# Mutating a minibinder against ribosomal protein uL10

The target is uL10, a protein of the large ribosomal subunit of Malacoplasma penetrans; the sequence used may cover just one domain. The binding site spans helices, strands and loops, and mixes hydrophobic with charged side chains.

Target sequence: MKKIIQFKDNLSSEISEQIKSSKSFIIFEYLGLDAATITKLRKDLFKTGSKLLVLKNNILRRALEKANIKEFGDLVGPNAIVWGTEDEIAPLKEVFNLTKDNECIKIKGSYVEGTFLDAQKTMSIASLPNREGLYSMLLSCLTGPIRGVLYALKAVSETKN

Starting binder, a helical minibinder of 63 residues: GSSERRLLRNLVDAVTSGDEDEFKSTAKRFISSGEPDLVYEFIDLLEFDDQQTELRKIVEKLA

Folding the sequences together gives this model.
């Protein structure tokens, strides 16, 4: 019994450390989502350097507390967390894409590079074009003399996903 | 201690990546140290029924 309590605390600490070292993470409620969809999401996320974990809320809540993250409040319903260490937006985009075909998913919020985004802001950021589209939008904001150089940089940056 | 923390990290990494071989390897270490209950507790904390069922089958074959 005492070993299990310590084990749960160690798990909370491990998750806390992983989310603190992440570039971003997102929490969503998945009530009604089937196992095949979650398994596919986990595999797709791993290919992009992201991780998905479905934990009991007590453990997830404690991990957030240990990371000094308080913006999610009381987590209700069954929740999953996705985090990534390689791409700031990939976790958010993959979960957002899932919401298009799965009404049961409710985004609770996210953190991107240490900044909390509520559910609405999370969806706004996640809906931005892919990395290629982001660079195209940046290029469209620049005026004449500089655009030629940046098109060359755009081609190079597309290999960094 | 730190050995248990590293093994726990390995469990988390295995589950999040879907790496069945890593999960088996780490679960074997818990079992050989006399702590199979901790692996079952880890599985119970994952909350997703189909994943729990699959992982329990793996651990039962190791016992």
């Amino acid at each position: 019994m005492k070993k299990i309590i310590q084990f749960k605390d160690n798990l909370s600490s491990e998750i806390s450390e992983q989310i603190k070292s992440s570039k971003s993470f997102i929490i969503f409620e998945y009530l009604g989502l089937d196992a095949a969809t979650i398994t596919k999401l986990r595999k797709d996320l791993f290919k992009t350097g992201s991780k998905l974990l479905v934990l009991k809320n007590n453990i997830l809540r404690r991990a957030l507390e240990k990371a000094n993250i308080k913006e999610f409040g009381d987590l209700v319903g069954p929740n999953a967390i996705v985090w990534g260490t390689e791409d700031e937006i990939a976790p958010l985009k993959e979960v957002f894409n899932l919401t298009k075909d799965n009404e049961c998913i409710k985004i609770k919020g996210s953190y991107v590079e240490g900044t909390f985004l509520d559910a609405q802001k999370t969806m706004s950021i996640a809906s931005l074009p892919n990395r290629e589209g982001l660079y195209s939008m940046l290029l469209s904001c620049l005026t004449g003399p500089i655009r030629g150089v940046l098109y060359a940089l755009k081609a190079v940056s597309e290999t960094k996903n | 201690g730190s050995s248990e923390r590293r093994l726990l990290r390995n469990l988390v990494d295995a589950v999040t990546s879907g790496d069945e071989d890593e999960f088996k390897s780490t679960a074997k270490r818990f079992i050989s140290s006399g702590e199979p209950d901790l692996v079952y507790e880890f599985i119970d904390l994952l909350e997703f029924d189909d994943q729990q069922t699959e992982l329990r089958k793996i651990v039962e074959k190791l016992a």

All structures and binding changes here come from computation, with nothing measured in the lab. Each variant is built on, and compared with, the best design so far, initially the starting binder. Residues belong to the binder unless marked as the target's.

## 1. L8Q

Problem: Leu8, in the first helix, lies against target Phe7, Asn10 and Leu11. Would L8Q be a step backward?

Solution: Yes, predicted binding worsens. Gln8 hydrogen-bonds to the backbone of target Phe7 but loses target Leu11. A polar amide is probably a poor substitute on this largely hydrophobic patch.

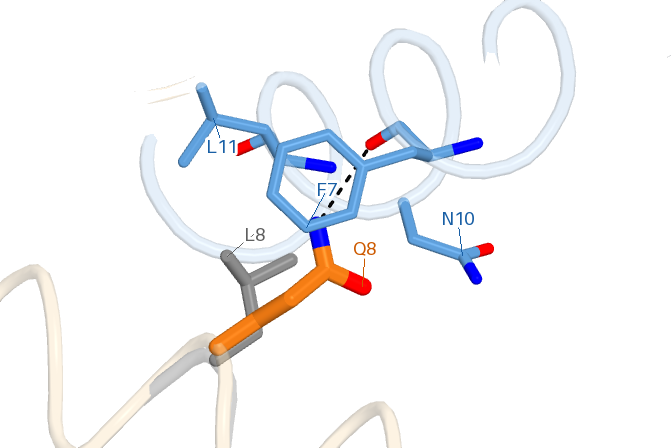
L8Q beside target Phe7, Asn10 and Leu11, with the old side chain gray, the new one orange and target residues blue. In every panel, a dashed line is a polar contact in that particular model; only those that persist from model to model count as bonds in the text.

## 2. Q51A

Problem: Gln51, in the fourth helix, only grazes target Arg42. Does Q51A disrupt association?

Solution: Yes, severely, according to the prediction. The variant cannot be placed reliably on the target, and so faint an original contact does not explain why.

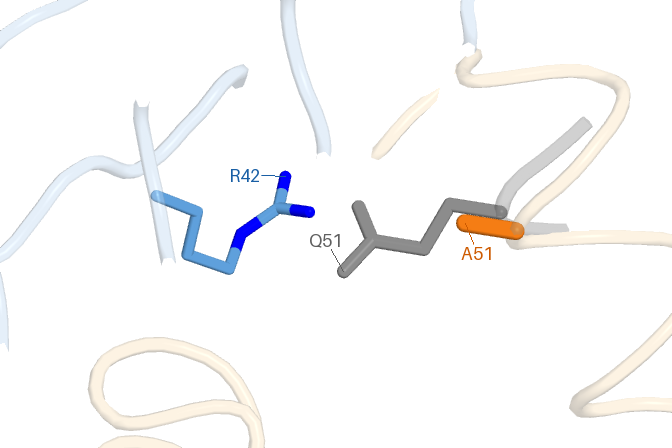
Q51A near target Arg42, with the variant laid onto the earlier design's pose.

## 3. R9S, L38F and E41D

Problem: Arg9 forms a salt bridge with target Glu14. In the third helix, Leu38 touches target Lys3 and Phe7, while Glu41 meets target Ile4 and Phe7 and pairs with target Lys8. True or false: R9S, L38F and E41D together weaken predicted binding.

Solution: True, and greatly; no dependable pose emerges. Serine removes a charge and aspartate shortens another's reach, possibly breaking the salt bridges, but no mutation can be singled out.

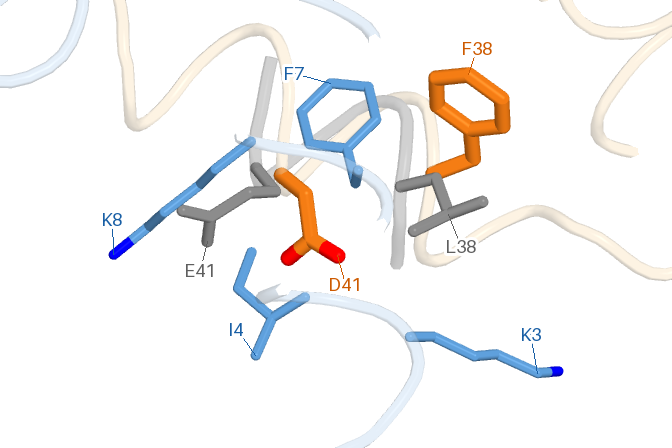
E41D and L38F beside target Lys3, Ile4, Phe7 and Lys8.

## 4. R5Y, D13A and E41N

Problem: Arg5 hydrogen-bonds to the backbone of target Ser13 and pairs with target Glu14 and Glu17. Asp13 pairs with target Lys51, and Glu41 with target Lys8. In deciding what to keep, should we expect R5Y, D13A and E41N to weaken binding?

Solution: Yes, expect far weaker binding, with the binder's placement uncertain. Each mutation neutralizes a salt-bridge partner, so lost charge pairing is a plausible collective cause.

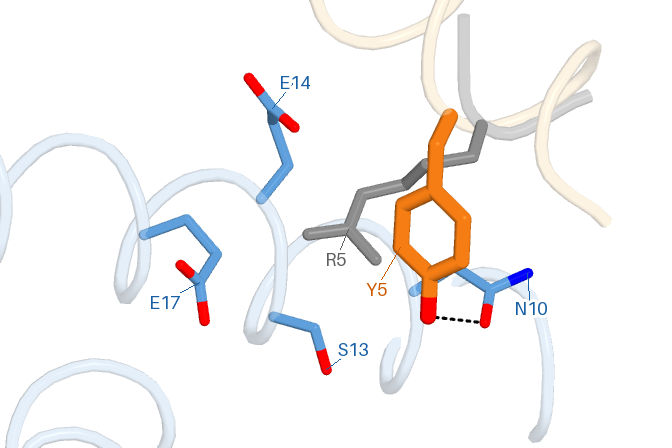
R5Y beside target Asn10, Ser13, Glu14 and Glu17.

## 5. E4V, T16Y and S17W

Problem: Glu4 brushes target Phe7 and Asn10, Thr16 rests on target Lys51 and Leu53, and Ser17 meets target Phe46. What verdict would you give E4V, T16Y and S17W together?

Solution: Very unfavourable: predicted binding plunges, leaving no trustworthy pose. Adjacent large rings may crowd the target's strand, though the mutations' separate effects are unknown.

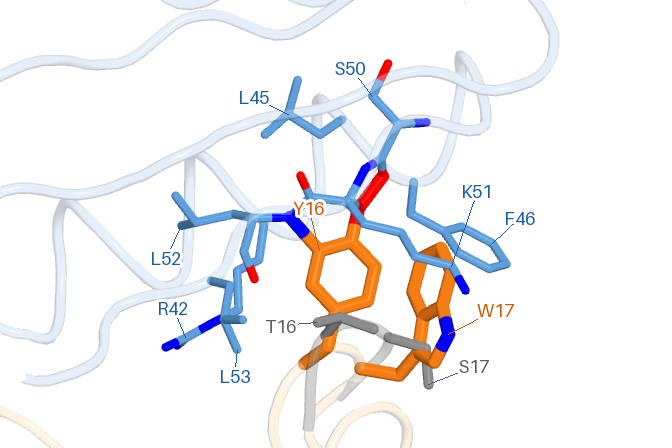
T16Y and S17W near target Arg42, Phe46, Lys51, Leu52 and Leu53.

## 6. L46M

Problem: Leu46, in the loop after the third helix, lightly touches target Leu53, Val54 and Leu55. Would L46M be a step backward?

Solution: No, in the prediction it is more like standing still. Met46 settles against target Leu53 and Leu55, apparently an even exchange of similarly sized hydrophobic side chains. The starting binder is retained.

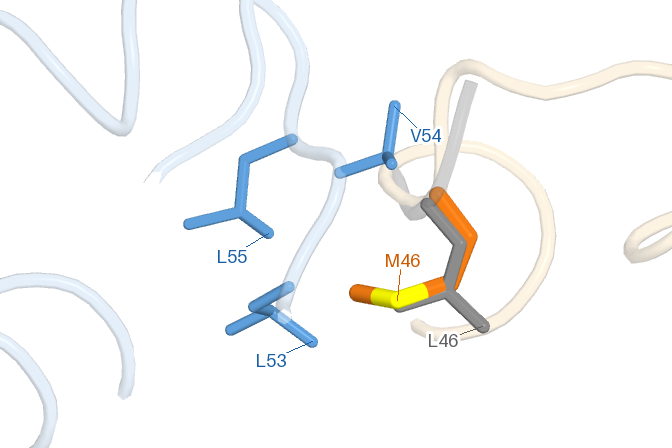
L46M beside target Leu53, Val54 and Leu55.

## 7. L8V, E35Y and L38F

Problem: Leu8 contacts target Phe7, Asn10 and Leu11, the loop residue Glu35 pairs with target Lys3, and Leu38 meets target Lys3 and Phe7. Do L8V, E35Y and L38F disrupt association?

Solution: Yes, modelled association suffers badly. Val8 keeps the same partners and Phe38 adds target Ile4, but Tyr35 cannot form the salt bridge, and Leu45 loses target Leu11. Any of these changes could contribute.

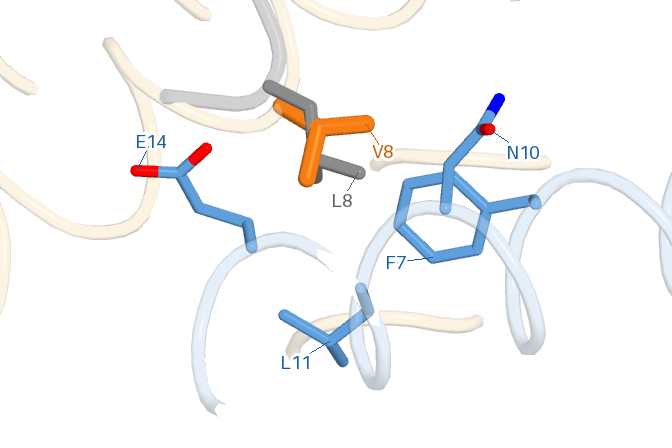
L8V beside target Phe7, Asn10, Leu11 and Glu14.

## 8. V12Y

Problem: Val12, in the first helix, touches target Ile15. True or false: V12Y lowers predicted binding.

Solution: True, by a wide margin, and the complex can no longer be modelled with confidence. Tyrosine is probably too large for the space valine fills.

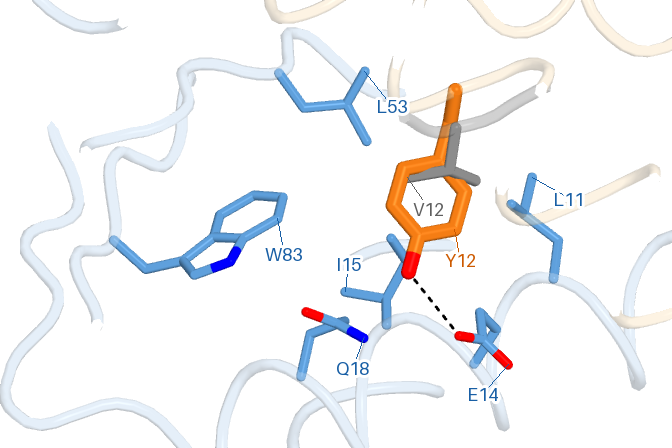
V12Y among target Leu11, Glu14, Ile15, Gln18, Leu53 and Trp83.

## 9. E47D

Problem: The loop residue Glu47 lies against target Lys56. Should we expect the E47D variant to bind worse?

Solution: No, it is predicted to bind better and becomes the best design so far. Asp47 forms a salt bridge with target Lys56 and touches target Leu55, while its backbone hydrogen-bonds to target Tyr30 and the backbone of target Val54. The shorter side chain seems to let the loop sit closer without giving up its charge.

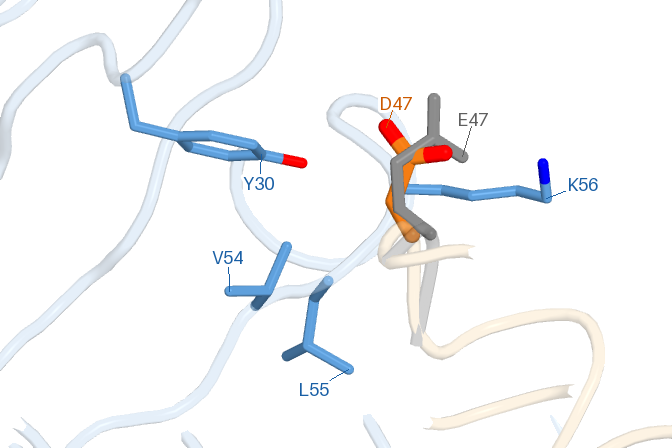
E47D beside target Tyr30, Val54, Leu55 and Lys56.

## 10. L46K

Problem: Leu46 skims target Leu53, Val54 and Leu55. What verdict would you give L46K?

Solution: Strongly unfavourable: predicted binding drops steeply, and no reliable pose is found. Lysine probably pays a penalty for bringing a charge to this hydrophobic stretch.

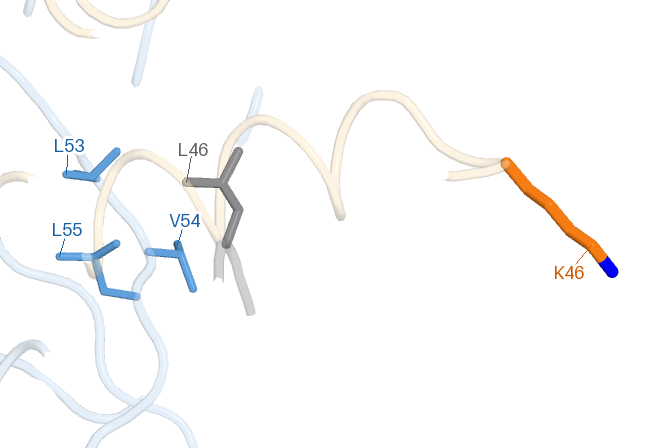
L46K near target Leu53, Val54 and Leu55, with the variant laid onto the earlier design's pose.

## 11. L46F

Problem: Leu46 again has only light contact with target Leu53, Val54 and Leu55. Would L46F be a step backward?

Solution: Yes, a long one for predicted binding. Phe46 reaches target Leu53 and Leu55, as methionine does, but Asp47 loses target Leu55. A rigid ring may displace the loop where a flexible chain can adapt.

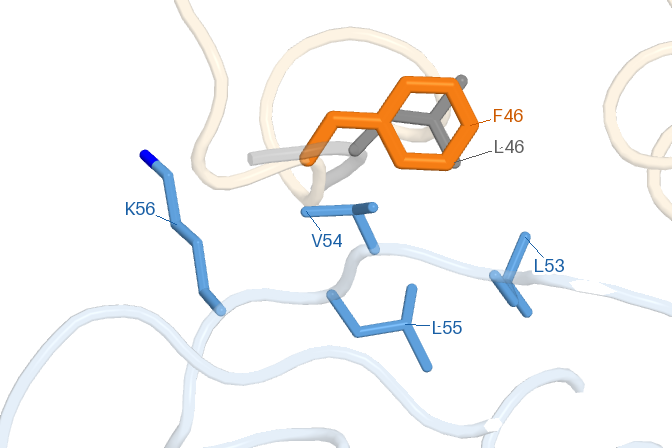
L46F beside target Leu53, Val54, Leu55 and Lys56.

## 12. L8R

Problem: Leu8 sits against target Phe7, Asn10 and Leu11. Does L8R disrupt association?

Solution: Yes, computed association weakens. Arg8 keeps those partners and hydrogen-bonds to the backbone of target Asn10, but Arg5 loses its hold on target Ser13. As with glutamine, a new hydrogen bond seems not to repay the loss of a hydrophobic side chain.

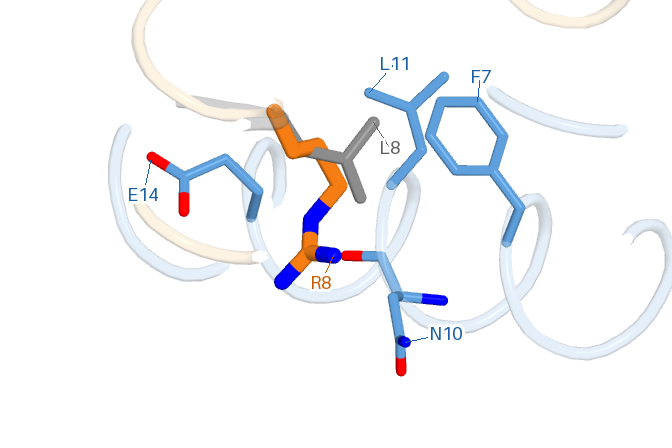
L8R beside target Phe7, Asn10, Leu11 and Glu14.

## 13. T16G

Problem: Thr16, late in the first helix, contacts target Lys51 and Leu53. True or false: T16G reduces predicted binding.

Solution: False; predicted binding improves, making this the best design so far. Gly16 forms a backbone-to-backbone hydrogen bond with target Leu52, Val15 reaches target Leu53, and Asp13 hydrogen-bonds to target Gln18. Removing the side chain likely lets the helix approach the strand, consistent with the poor showing of the variant containing Tyr16.

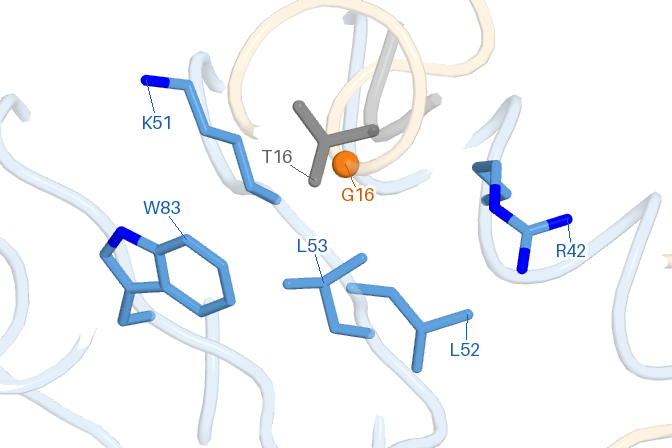
T16G near target Arg42, Lys51, Leu52, Leu53 and Trp83.

## 14. V12I

Problem: Val12 now touches target Glu14, Ile15 and Trp83. Should we expect the V12I variant to bind worse?

Solution: Yes, it is predicted to fall short of the best design so far. Ile12 keeps those partners and adds target Leu11, so the contacts alone do not explain the decline. Taken with tyrosine, it suggests little room beyond valine.

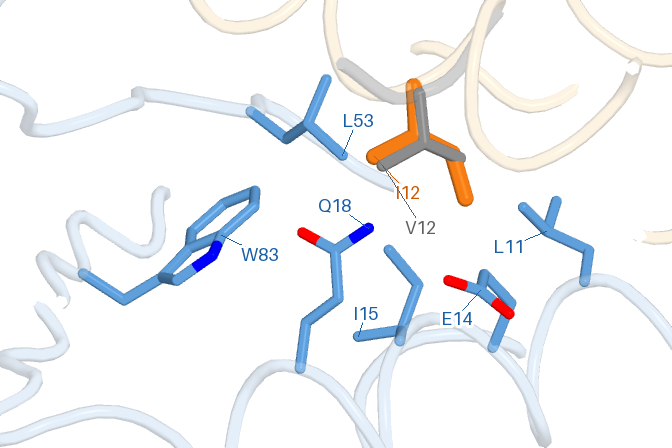
V12I among target Leu11, Glu14, Ile15, Gln18, Leu53 and Trp83.

## 15. L8F

Problem: Leu8 still meets target Phe7, Asn10 and Leu11. What verdict would you give L8F?

Solution: Highly unfavourable; modelled binding falls sharply. Phe8 loses target Leu11, and Arg5 makes less contact with target Ser13 and Glu14. Hydrophobicity alone appears insufficient here, as the ring may hold the helices apart.

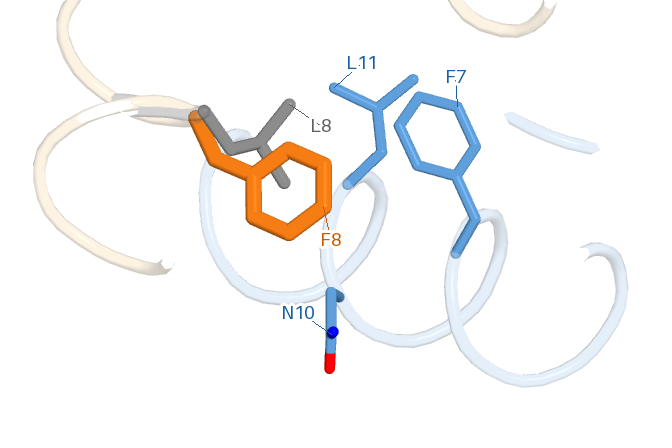
L8F beside target Phe7, Asn10 and Leu11.

## 16. L38V

Problem: Leu38 leans on target Lys3 and Phe7. Would L38V be a step backward?

Solution: Yes, predicted binding declines. Val38 keeps target Phe7 but not target Lys3, against which Glu35 also stops resting. Valine is probably too short to span this spot.

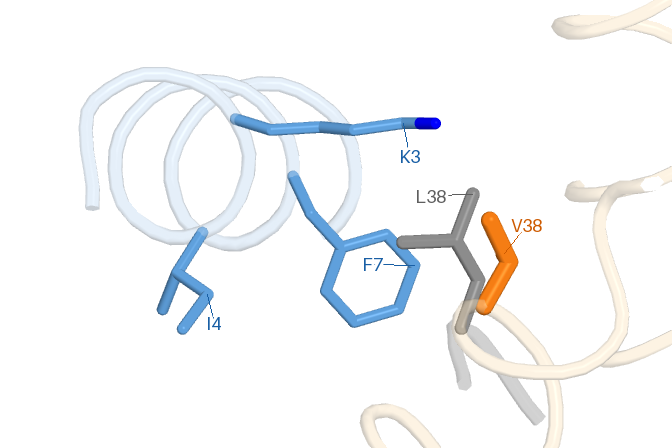
L38V beside target Lys3, Ile4 and Phe7.

## 17. L8I, D50E and Q51E

Problem: Leu8 contacts target Phe7, Asn10 and Leu11. In the fourth helix, Asp50 touches target Ala35 and Gln51 grazes target Arg42. Do L8I, D50E and Q51E disrupt association?

Solution: No, they promote it in the prediction, and this becomes the best design so far. Ile8 keeps leucine's partners and adds target Glu14, Glu50 stays on target Ala35, and Glu51 forms a salt bridge with target Arg42. Meanwhile, Asp13 loses its salt bridge to target Lys51. The new charge pair and aliphatic fit may both help, but the credit cannot be divided.

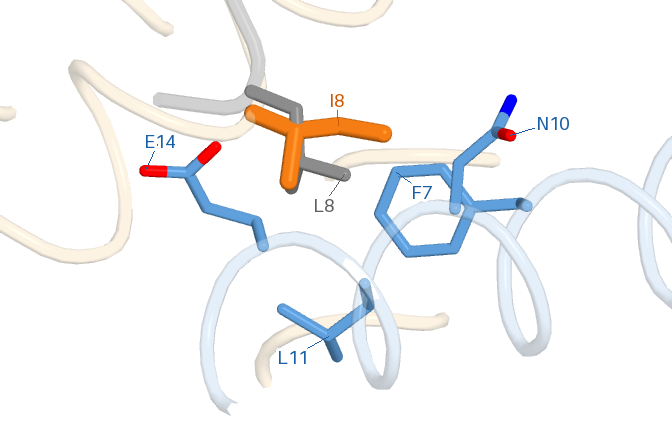
L8I beside target Phe7, Asn10, Leu11 and Glu14.

## 18. D47Y

Problem: Asp47 lies along target Val54, Leu55 and Lys56, its backbone hydrogen-bonded to target Tyr30 and Val54. True or false: D47Y weakens predicted binding.

Solution: True, drastically. Tyr47 makes only glancing contact with target Arg42 and Val54, and the backbone hydrogen bonds vanish. A bulky, uncharged ring probably keeps the loop from seating.

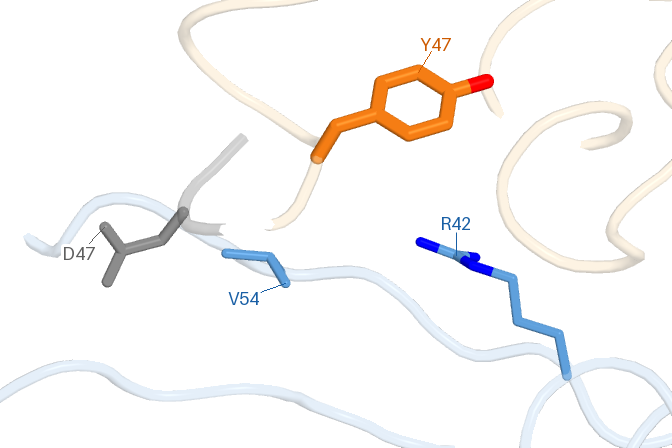
D47Y near target Arg42 and Val54, with the old binder laid onto the new pose.

## What this target wants from a binder

The best design overall is variant 17, carrying L8I, T16G, E47D, D50E and Q51E. It is predicted to bind far better than the starting binder, with a confidently modelled interface.

Final sequence: GSSERRLIRNLVDAVGSGDEDEFKSTAKRFISSGEPDLVYEFIDLLDFDEEQTELRKIVEKLA

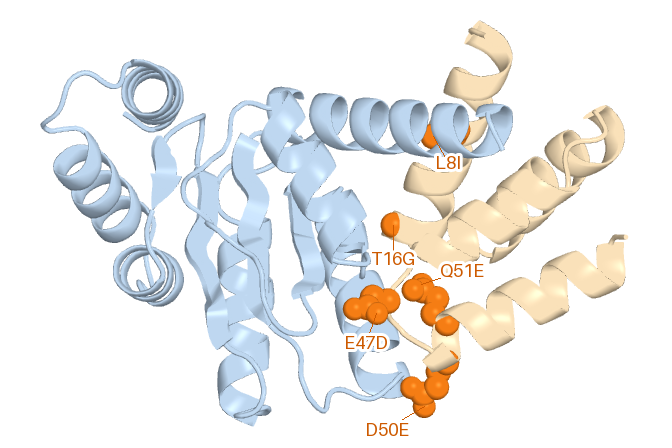
The final complex, with the target pale blue, the binder pale orange and side chains that differ from the start as orange spheres.

The predictions favor a closely fitted hydrophobic centre. Ile8, Phe30, Leu38 and Phe42 gather around target Phe7, while Phe48 lies against target Ala35, Ile38 and Val54. Position 8 suits leucine or, in the combination tried, isoleucine. Position 12 prefers valine, position 38 leucine, and position 46 leucine or methionine.

They also favor small residues where the backbones meet: glycine at 16, against target Leu52, and aspartate at 47, against target Val54. Around these, the final model pairs Arg5 and Arg9 with target Glu14, Glu41 with target Lys8, and Glu51 with target Arg42, though no variant isolates the value of these salt bridges.

The predictions argue against aromatic rings at 8, 12, 46 and 47, glutamine or arginine at 8, lysine at 46, alanine at 51, and removing several charged partners at once.